Designing an antibody Fv against a Sphingobacteriaceae NAD-dependent epimerase/dehydratase family protein

Target sequence: MRVLVTGSSGRLGAVTVQHLRTHGHDVTGIDLIPAETTDALIDILNKDAVLAVTQNIDAIIHTAAIHGKHYELNYPREAFIDVNIYGTLNLLNACVTNGISKLLYTSTTSIYGDV

Starting Fv, with heavy and light chains each numbered sequentially: VH: EVQLQESGPSLVKPSQTLSLTCSVTGDSISRGTWSWIRKFPGNKLEYMGYIFGDGLTEYHPSLKSRISITRDTSKNQYYLQLNSVTTEDTATYYCASDNLDVWGAGTTVTVSS VL: DIVLTQSPATLSVTPGDSVSLSCRASQSVRQVLHWYQQKSHESPRLLIKYNSVRESGIPSRFSGSGSGTDFTLSINSVETEDFGMYFCQQALKFPTTFGGGTKLEIK

Co-folded model of the target and the binder:
């Protein structure tokens, strides 16, 4: 199965990519931050990039949220809203445009920053 | 408007270290991906590697043992070091912004005794 | 590494001709393929990103088509300023790689 994993450099995304590859799936990992489990540095807010990378994909596992690495880079608070709302919308629109029938949204509510 | 400019020596002797500087204006190098690319005689392009906003790097596997990309965010500059050069490293070296949409003018480096 | 093979190596044309430049990948790059122009003594210039999206300021006579492993850059009615080198680039899988280029020259 050809699977796209968003947030592939985060803790959940990386484990997901590793697990799917161990089971023989053809996995493409995408994230803004480099990692061994990330094949391409793609911003899911970029509609054209999302459409391009999701061609011929059977399923999307969406784990893309701003994760701990983004906090280390001091991403603004608005970036969390943009990624969680508009990034997800771009993935859904890509599912329609590219004929992808399976999208799994794995919401991590891990908020381990000090408030 | 983002601008990049390469600087450094035009001649380097074999076995020495090639050191280049990319000066960036119009954007901060503290975010995004900042790349080095070279063009060999004969028009062959090779992506050498990048430095990312937190200082993480990725290098072309063929260069990994002798390349280093570093940065100084206070000067808004990033750097290429290529160790143990040979005549086969003679090329035009470019720095480029995220997604390779803005390139520097390029600097030609000859490796010769 | 994903190998990109461009053909032909050289294409000689008269201004006003329409041309097609080929880029073939050793494995699927989906639509994550970009096209660059490089004129003599200039740096590369991004023309088309993600196969079909023209960069700002690029004339509509340039267009990209294809997907997966087979891509084409089309130039309708070549103008004198279009002569130079053309490169394709895949950005789906690190390391990003470039094709060997096609030289577009005046006949």
């Amino acid at each position: 199965m050809r699977v796209l994993v968003t947030g592939s450099s985060g803790r959940l995304g990386a484990v997901t990519v590793q697990h799917l590859r161990t089971h023989g799936h053809d996995v493409t990992g995408i994230d803004l931050i480099p990692a061994e489990t990330t094949d391409a540095l793609i911003d899911i807010l970029n509609k054209d990039a999302v459409l391009a990378v999701t061609q011929n994909i059977d399923a999307i596992i969406h784990t893309a949220a701003i994760h701990g690495k983004h906090y280390e880079l001091n991403y603004p608070r608005e970036a969390f809203i943009d990624v969680n709302i508009y990034g997800t919308l771009n993935l859904l629109n890509a599912c329609v445009t590219n004929g992808i029938s399976k999208l799994l949204y794995t919401s991590t509510t891990s908020i381990y920053g000090d408030v | 408007e983002v601008q990049l400019q390469e600087s450094g020596p035009s001649l380097v002797k074999p076995s020495q270290t090639l050191s280049l500087t990319c000066s960036v204006t119009g954007d901060s190098i503290s975010r995004g991906t900042w790349s080095w690319i070279r063009k060999f005689p004969g028009n062959k392009l090779e992506y050498m590697g990048y430095i990312f906003g937190d200082g993480l790097t990725e290098y072309h596997p063929s260069l990994k043992s002798r390349i280093s990309i570093t940065r100084d965010t206070s000067k808004n500059q990033y750097y290429l070091q290529l160790n143990s050069v040979t005549t086969e490293d003679t090329a035009t070296y470019y720095c480029a912004s995220d997604n390779l949409d803005v390139w520097g003018a390029g600097t030609t480096v000859t490796v010769s005794s | 590494d994903i190998v990109l093979t461009q053909s032909p190596a050289t294409l000689s044309v008269t201004p006003g001709d329409s041309v097609s430049l080929s880029c073939r990948a050793s494995q699927s790059v989906r639509q994550v393929l970009h096209w660059y122009q490089q004129k003599s003594h200039e740096s590369p210039r991004l023309l088309i990103k993600y196969n079909s999206v023209r960069e700002s300021g690029i004339p509509s006579r340039f267009s990209g088509s294809g997907s997966g492993t087979d891509f084409t850059l089309s130039i309708n009615s070549v103008e004198t300023e279009d002569f130079g080198m053309y490169f394709c680039q895949q950005a789906l899988k690190f390391p990003t790689t470039f094709g060997g280029g096609t030289k577009l020259e005046i006949k």

Nothing here was measured in an experiment; all structures and binding effects are computational predictions.

1. The first mutant was heavy F52→Y + light L92→M. Heavy F52, in CDR-H2, lay against target L32, I33, P34 and L73, while light L92, in CDR-L3, grazed target T28, D39, A40 and V53. The pair yielded a binder predicted to be about equivalent to the starting design, which remained the running best. The tyrosine hydrogen-bonded to target Y75 but gave up P34 and L73, and the methionine settled against target V53. Gains and losses may have cancelled.

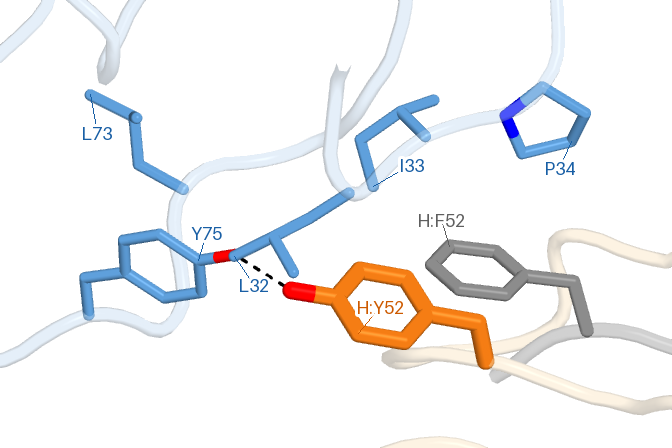
Heavy F52→Y beside target L32, I33, P34, L73 and Y75, with the old side chain gray, the new one orange and target residues blue. In every panel, a dashed line is a polar contact in that particular model; the text follows the consensus of the predictions, so the two can differ.

2. In heavy D54→A + light K93→T, the CDR-H2 aspartate had contacted target L73 and formed a salt bridge with K69, and the CDR-L3 lysine had brushed target D39. Computed scoring placed the mutant far below the running best. Alanine kept only L73, and threonine still brushed D39. The lost salt bridge was a plausible cause, though removing a positive charge near D39 could also have contributed.

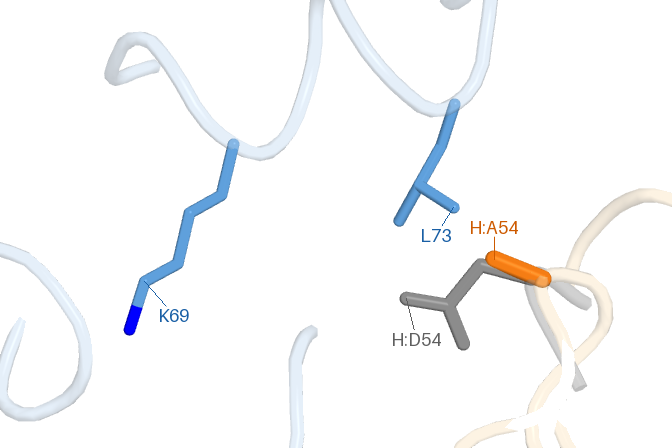
Heavy D54→A with target K69 and L73.

3. Next came light Q31→R + light Y50→V. Light Q31, in CDR-L1, touched target A52 and Q55 and shared a backbone hydrogen bond with A52. Light Y50, in CDR-L2, covered the target's helical D48, A49 and A52. The model indicated greatly impaired binding and could not place the mutant reliably. Valine may have been too small to cover that helix, or arginine may have fitted poorly beside it.

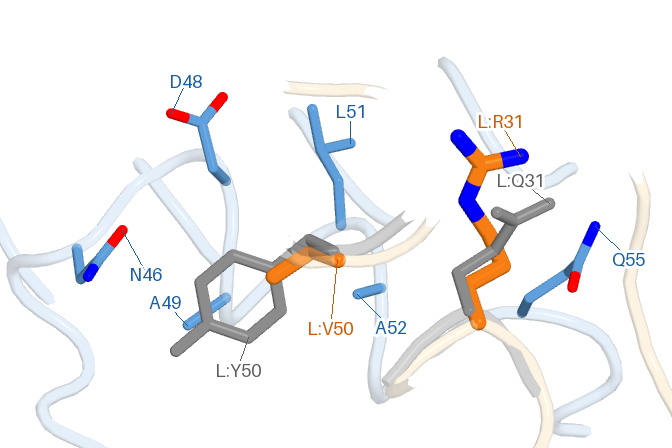
Light Y50→V and Q31→R laid onto the earlier design's pose, near target D48, A49, A52 and Q55.

4. Heavy L56→Y + light R30→N changed CDR-H2 and CDR-L1. The leucine rested on target P34. The arginine hydrogen-bonded to target T28 and the backbone of V53 and Q55, and also reached I57. The swaps yielded a predicted tighter binder, which became the running best. Tyrosine spanned P34 and A35, as suits a flat ring on a proline-containing loop, while asparagine kept both backbone bonds and released T28 and I57. Light K93 gained a salt bridge to target D26 and a bond to the V27 backbone, though it also neared the like-charged R21. Heavy Y50 lost target L41, and heavy F52 lost L32. The shorter residue at light 30 may have let the interface resettle, but neither swap was tested alone.

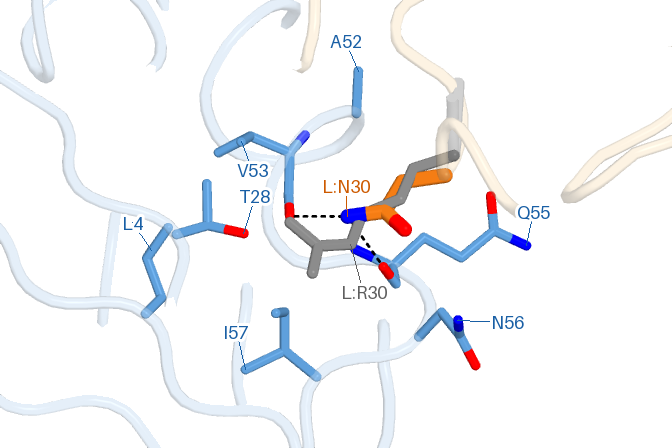
Light R30→N with target T28, V53, Q55 and I57.

5. Light S28→H + light N30→Y replaced two CDR-L1 hydrogen bonders: serine to target N56, and asparagine to the backbone of target V53 and Q55. Scoring put predicted binding far below the running best. No dependable pose emerged, so any explanation was tentative: two rings may have been unable to reproduce the short polar contacts.

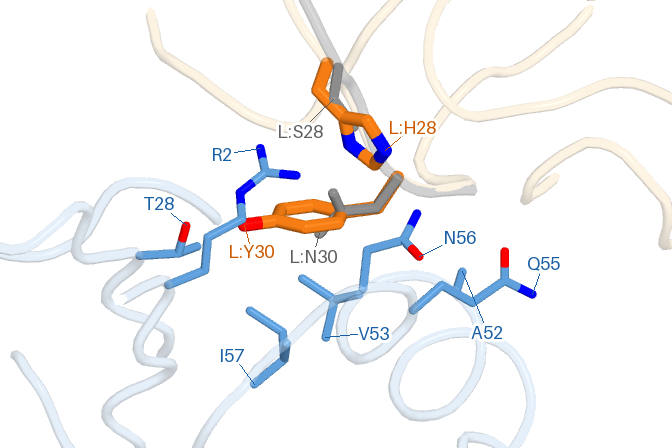
Light N30→Y and S28→H near target V53, Q55 and N56.

6. Heavy D54→M + heavy Y56→F both lay in CDR-H2. The aspartate by now only skimmed target L73, and the tyrosine covered P34 and A35. The model output showed impaired binding. Methionine leaned on L73, while phenylalanine held P34 but lost A35. The tyrosine hydroxyl may have extended the ring's useful reach, although methionine could equally have been the cost.

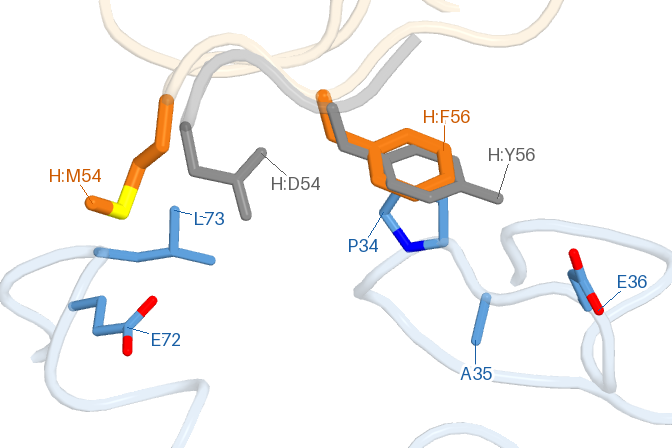
Heavy Y56→F and D54→M with target P34, A35 and L73.

7. In heavy F52→H + light K93→R, the phenylalanine had touched target I33 and P34. The lysine had paired with target D26, bonded to T28 and the V27 backbone, and contacted D39. The result was predicted to bind about as well as the running best, which stayed unchanged. Arginine kept those bonds and added a salt bridge to D39, whereas histidine lost I33. A gain in charge pairing may have offset poorer hydrophobic contact.

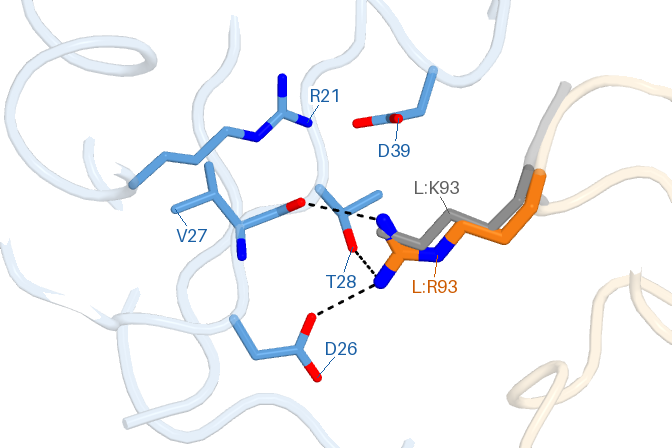
Light K93→R among target R21, D26, V27, T28 and D39.

8. Heavy R31→K + heavy D54→S altered a CDR-H1 arginine with no lasting target contact and the aspartate at the fringe of target L73. Computed scoring left the mutant about level with the running best, and it was not kept. Lysine stayed unengaged and serine barely reached L73. With the K69 salt bridge already absent, the negative charge at heavy 54 appeared dispensable.

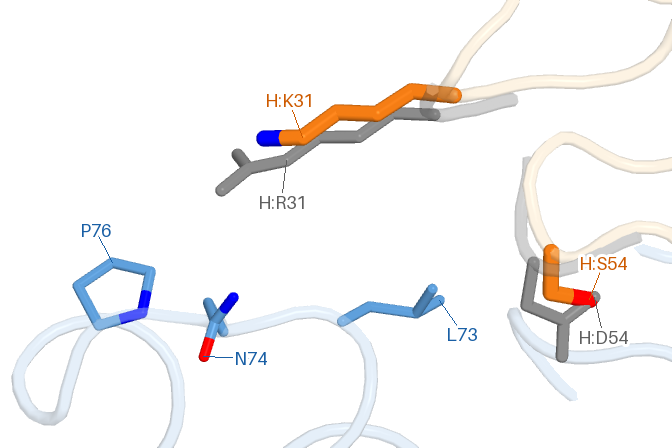
Heavy D54→S and R31→K, shown with target L73, N74 and P76.

9. Heavy D54→W + light V53→N replaced that same aspartate and a CDR-L2 valine that rested against target D48. The model predicted much weaker binding, with no trustworthy placement. Tryptophan may have been too bulky, or asparagine a poor substitute for a nonpolar contact on the helix; the two could not be separated.

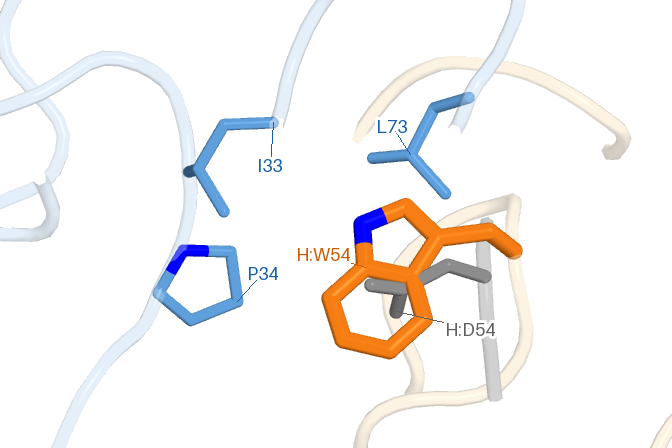
Heavy D54→W near target I33, P34 and L73.

10. In heavy D54→T + light S28→D, the aspartate had only slight contact with target L73, and the serine hydrogen-bonded to target N56. The pair yielded a predicted looser binder than the running best. Threonine pressed against L73 and the new aspartate retained the N56 bond, so the contacts did not explain the decline.

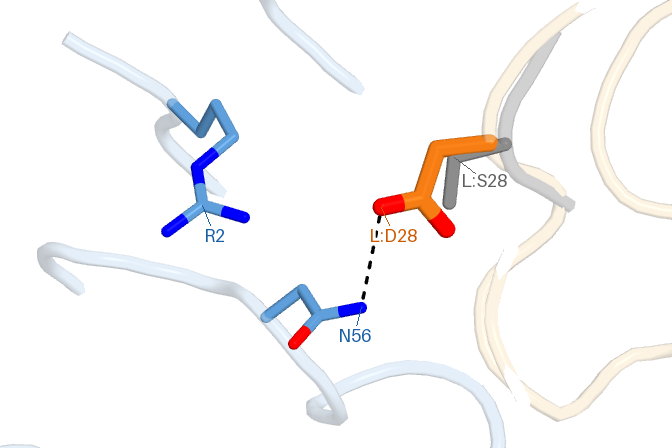
Light S28→D with target R2 and N56.

11. Light Q31→G + light K93→R changed the glutamine lying against target A52 and Q55 and the lysine engaging target D26, V27, T28 and D39. Predicted scoring placed the mutant above the running best, and both swaps were carried forward. Glycine kept the backbone bond to A52 and added one from its own backbone to Q55, while light N30 gained contact with target V53. Arginine again bridged both D26 and D39, which its broad guanidinium group is well shaped to do. Glycine may have let CDR-L1 approach more closely. Because arginine's earlier appearance also involved a second swap, the credit could not be divided.

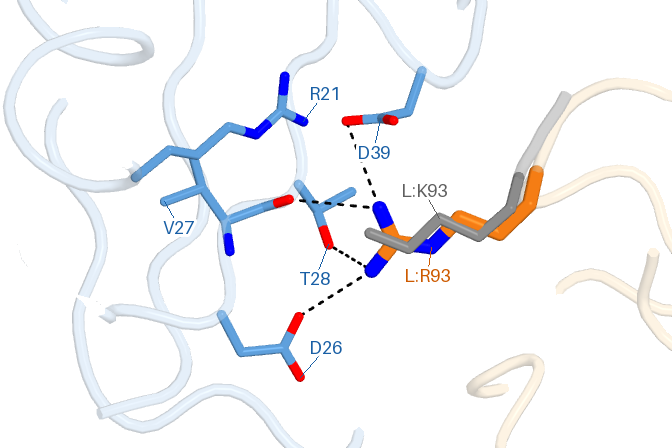
Light K93→R with target R21, D26, V27, T28 and D39.

12. Heavy T33→Y + heavy E58→R replaced a CDR-H1 threonine that grazed target L41 and a CDR-H2 glutamate with no persistent contact. The model showed essentially unaltered binding, and the running best stood. Tyrosine met L41 more fully and arginine bonded to the backbone of target T38. These added contacts evidently brought no net benefit.

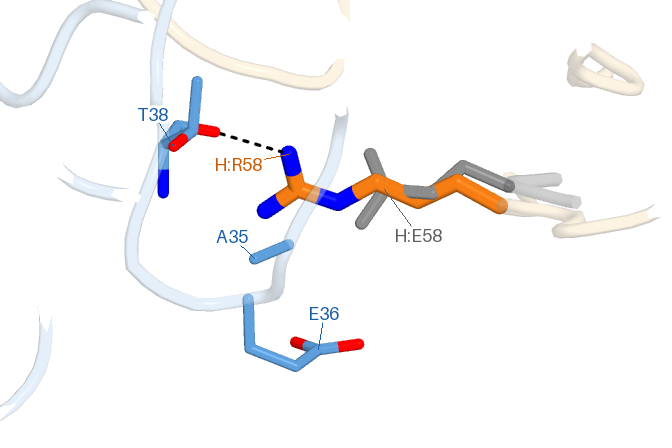
Heavy E58→R near target A35, E36 and T38.

13. In heavy N99→G + light N30→R, the CDR-H3 asparagine had brushed target L41, and the light asparagine had bonded to the backbone of target V53 and Q55. The swaps were predicted to loosen binding. Glycine made no stable contact. The restored arginine regained T28 and I57 but lost the Q55 backbone bond, and light S28 lost its bond to target N56. This suggested that the long side chain disturbed CDR-L1, though glycine might also have loosened CDR-H3.

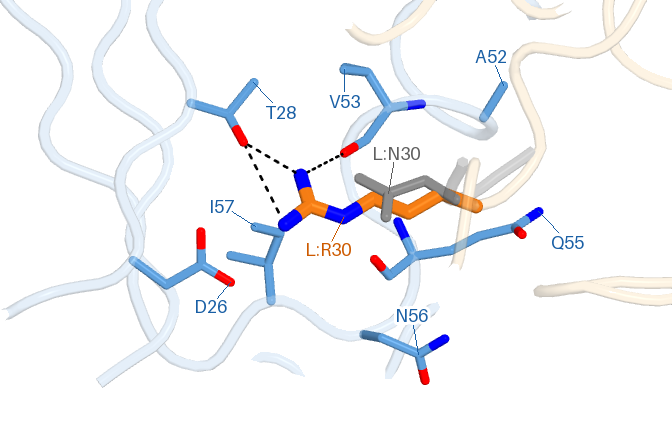
Light N30→R with target T28, V53, Q55, N56 and I57.

14. Light Y50→I + light L92→T replaced the ring covering target D48, A49 and A52 and the leucine skirting target T28, D39, A40 and V53. Computed scoring put the mutant far below the running best, and its pose was uncertain. As in mutant 3, a branched aliphatic residue had replaced light Y50, hinting that the helix needed the broad ring. Both cases included another swap.

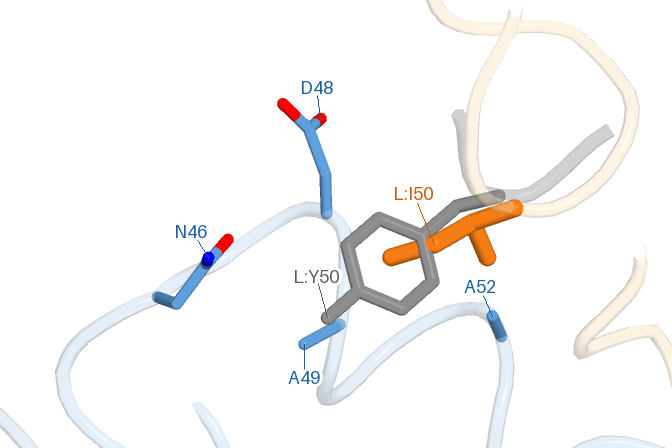
Light Y50→I laid onto the earlier design's pose, near target N46, D48, A49 and A52.

15. Heavy R31→L + light R93→V exchanged an unengaged heavy arginine and the light arginine that bonded to target D26, V27, T28 and D39. The model reported impaired binding. Neither new residue held a contact. The loss of light R93's salt bridges and hydrogen bonds was the likeliest reason, apparently outweighing any relief of repulsion from target R21.

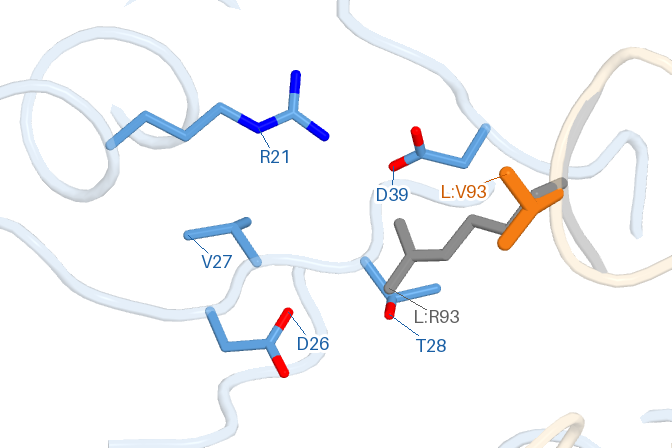
Light R93→V with target R21, D26, V27, T28 and D39.

16. Heavy R31→N + heavy F52→V changed the same unengaged arginine and the ring lying on target I33 and P34. The pair yielded a predicted weaker binder than the running best. Asparagine found no partner, and valine kept only P34. Valine probably covered too little of this hydrophobic loop, although a contribution from heavy 31 could not be excluded.

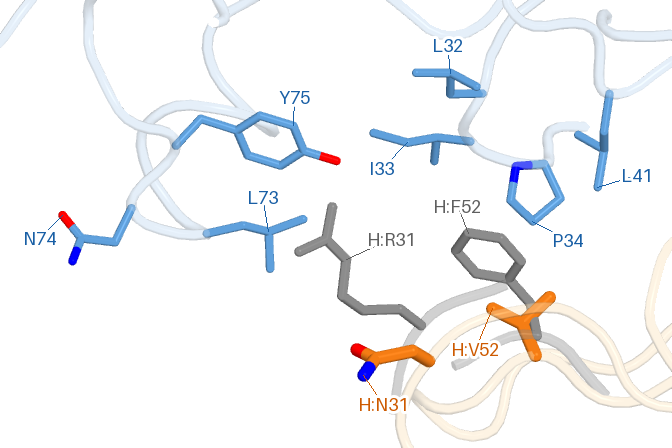
Heavy F52→V and R31→N, shown with target L32, I33, P34 and L73.

The best design overall was mutant 11, carrying heavy L56→Y + light R30→N + light Q31→G + light K93→R. It was predicted to bind far better than the start, with a confidently modelled interface.

Final sequence: VH: EVQLQESGPSLVKPSQTLSLTCSVTGDSISRGTWSWIRKFPGNKLEYMGYIFGDGYTEYHPSLKSRISITRDTSKNQYYLQLNSVTTEDTATYYCASDNLDVWGAGTTVTVSS VL: DIVLTQSPATLSVTPGDSVSLSCRASQSVNGVLHWYQQKSHESPRLLIKYNSVRESGIPSRFSGSGSGTDFTLSINSVETEDFGMYFCQQALRFPTTFGGGTKLEIK

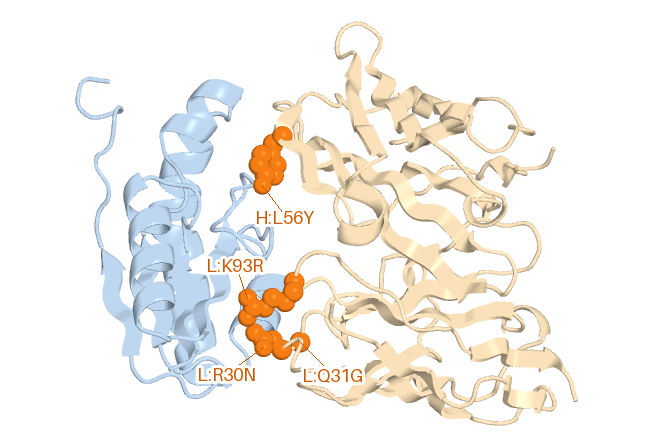
The final complex, with the target pale blue, the binder pale orange and the side chains that differ from the start as orange spheres.

The predictions favored three features, each inferred from paired swaps. First, the light chain fitted closely around target D48 to N56. Compact S28, N30 and G31 supplied hydrogen bonds, largely to the target backbone, while aromatic light Y50 and nonpolar light V32 and V53 covered the helix. Second, a long positive side chain at light 93, arginine in the best design, paired with target D26 and D39. Third, aromatic heavy Y50, F52 and Y56 covered the target loop from I33 to A35, centred on P34.

Extra contacts from heavy 33 and 58 brought no predicted gain, and no mutant changing heavy 54 improved on the running best. The predictions argued against bulky residues at light 28, 30 and 31, aliphatic replacements for light Y50 or heavy F52, and loss of the positive charge at light 93.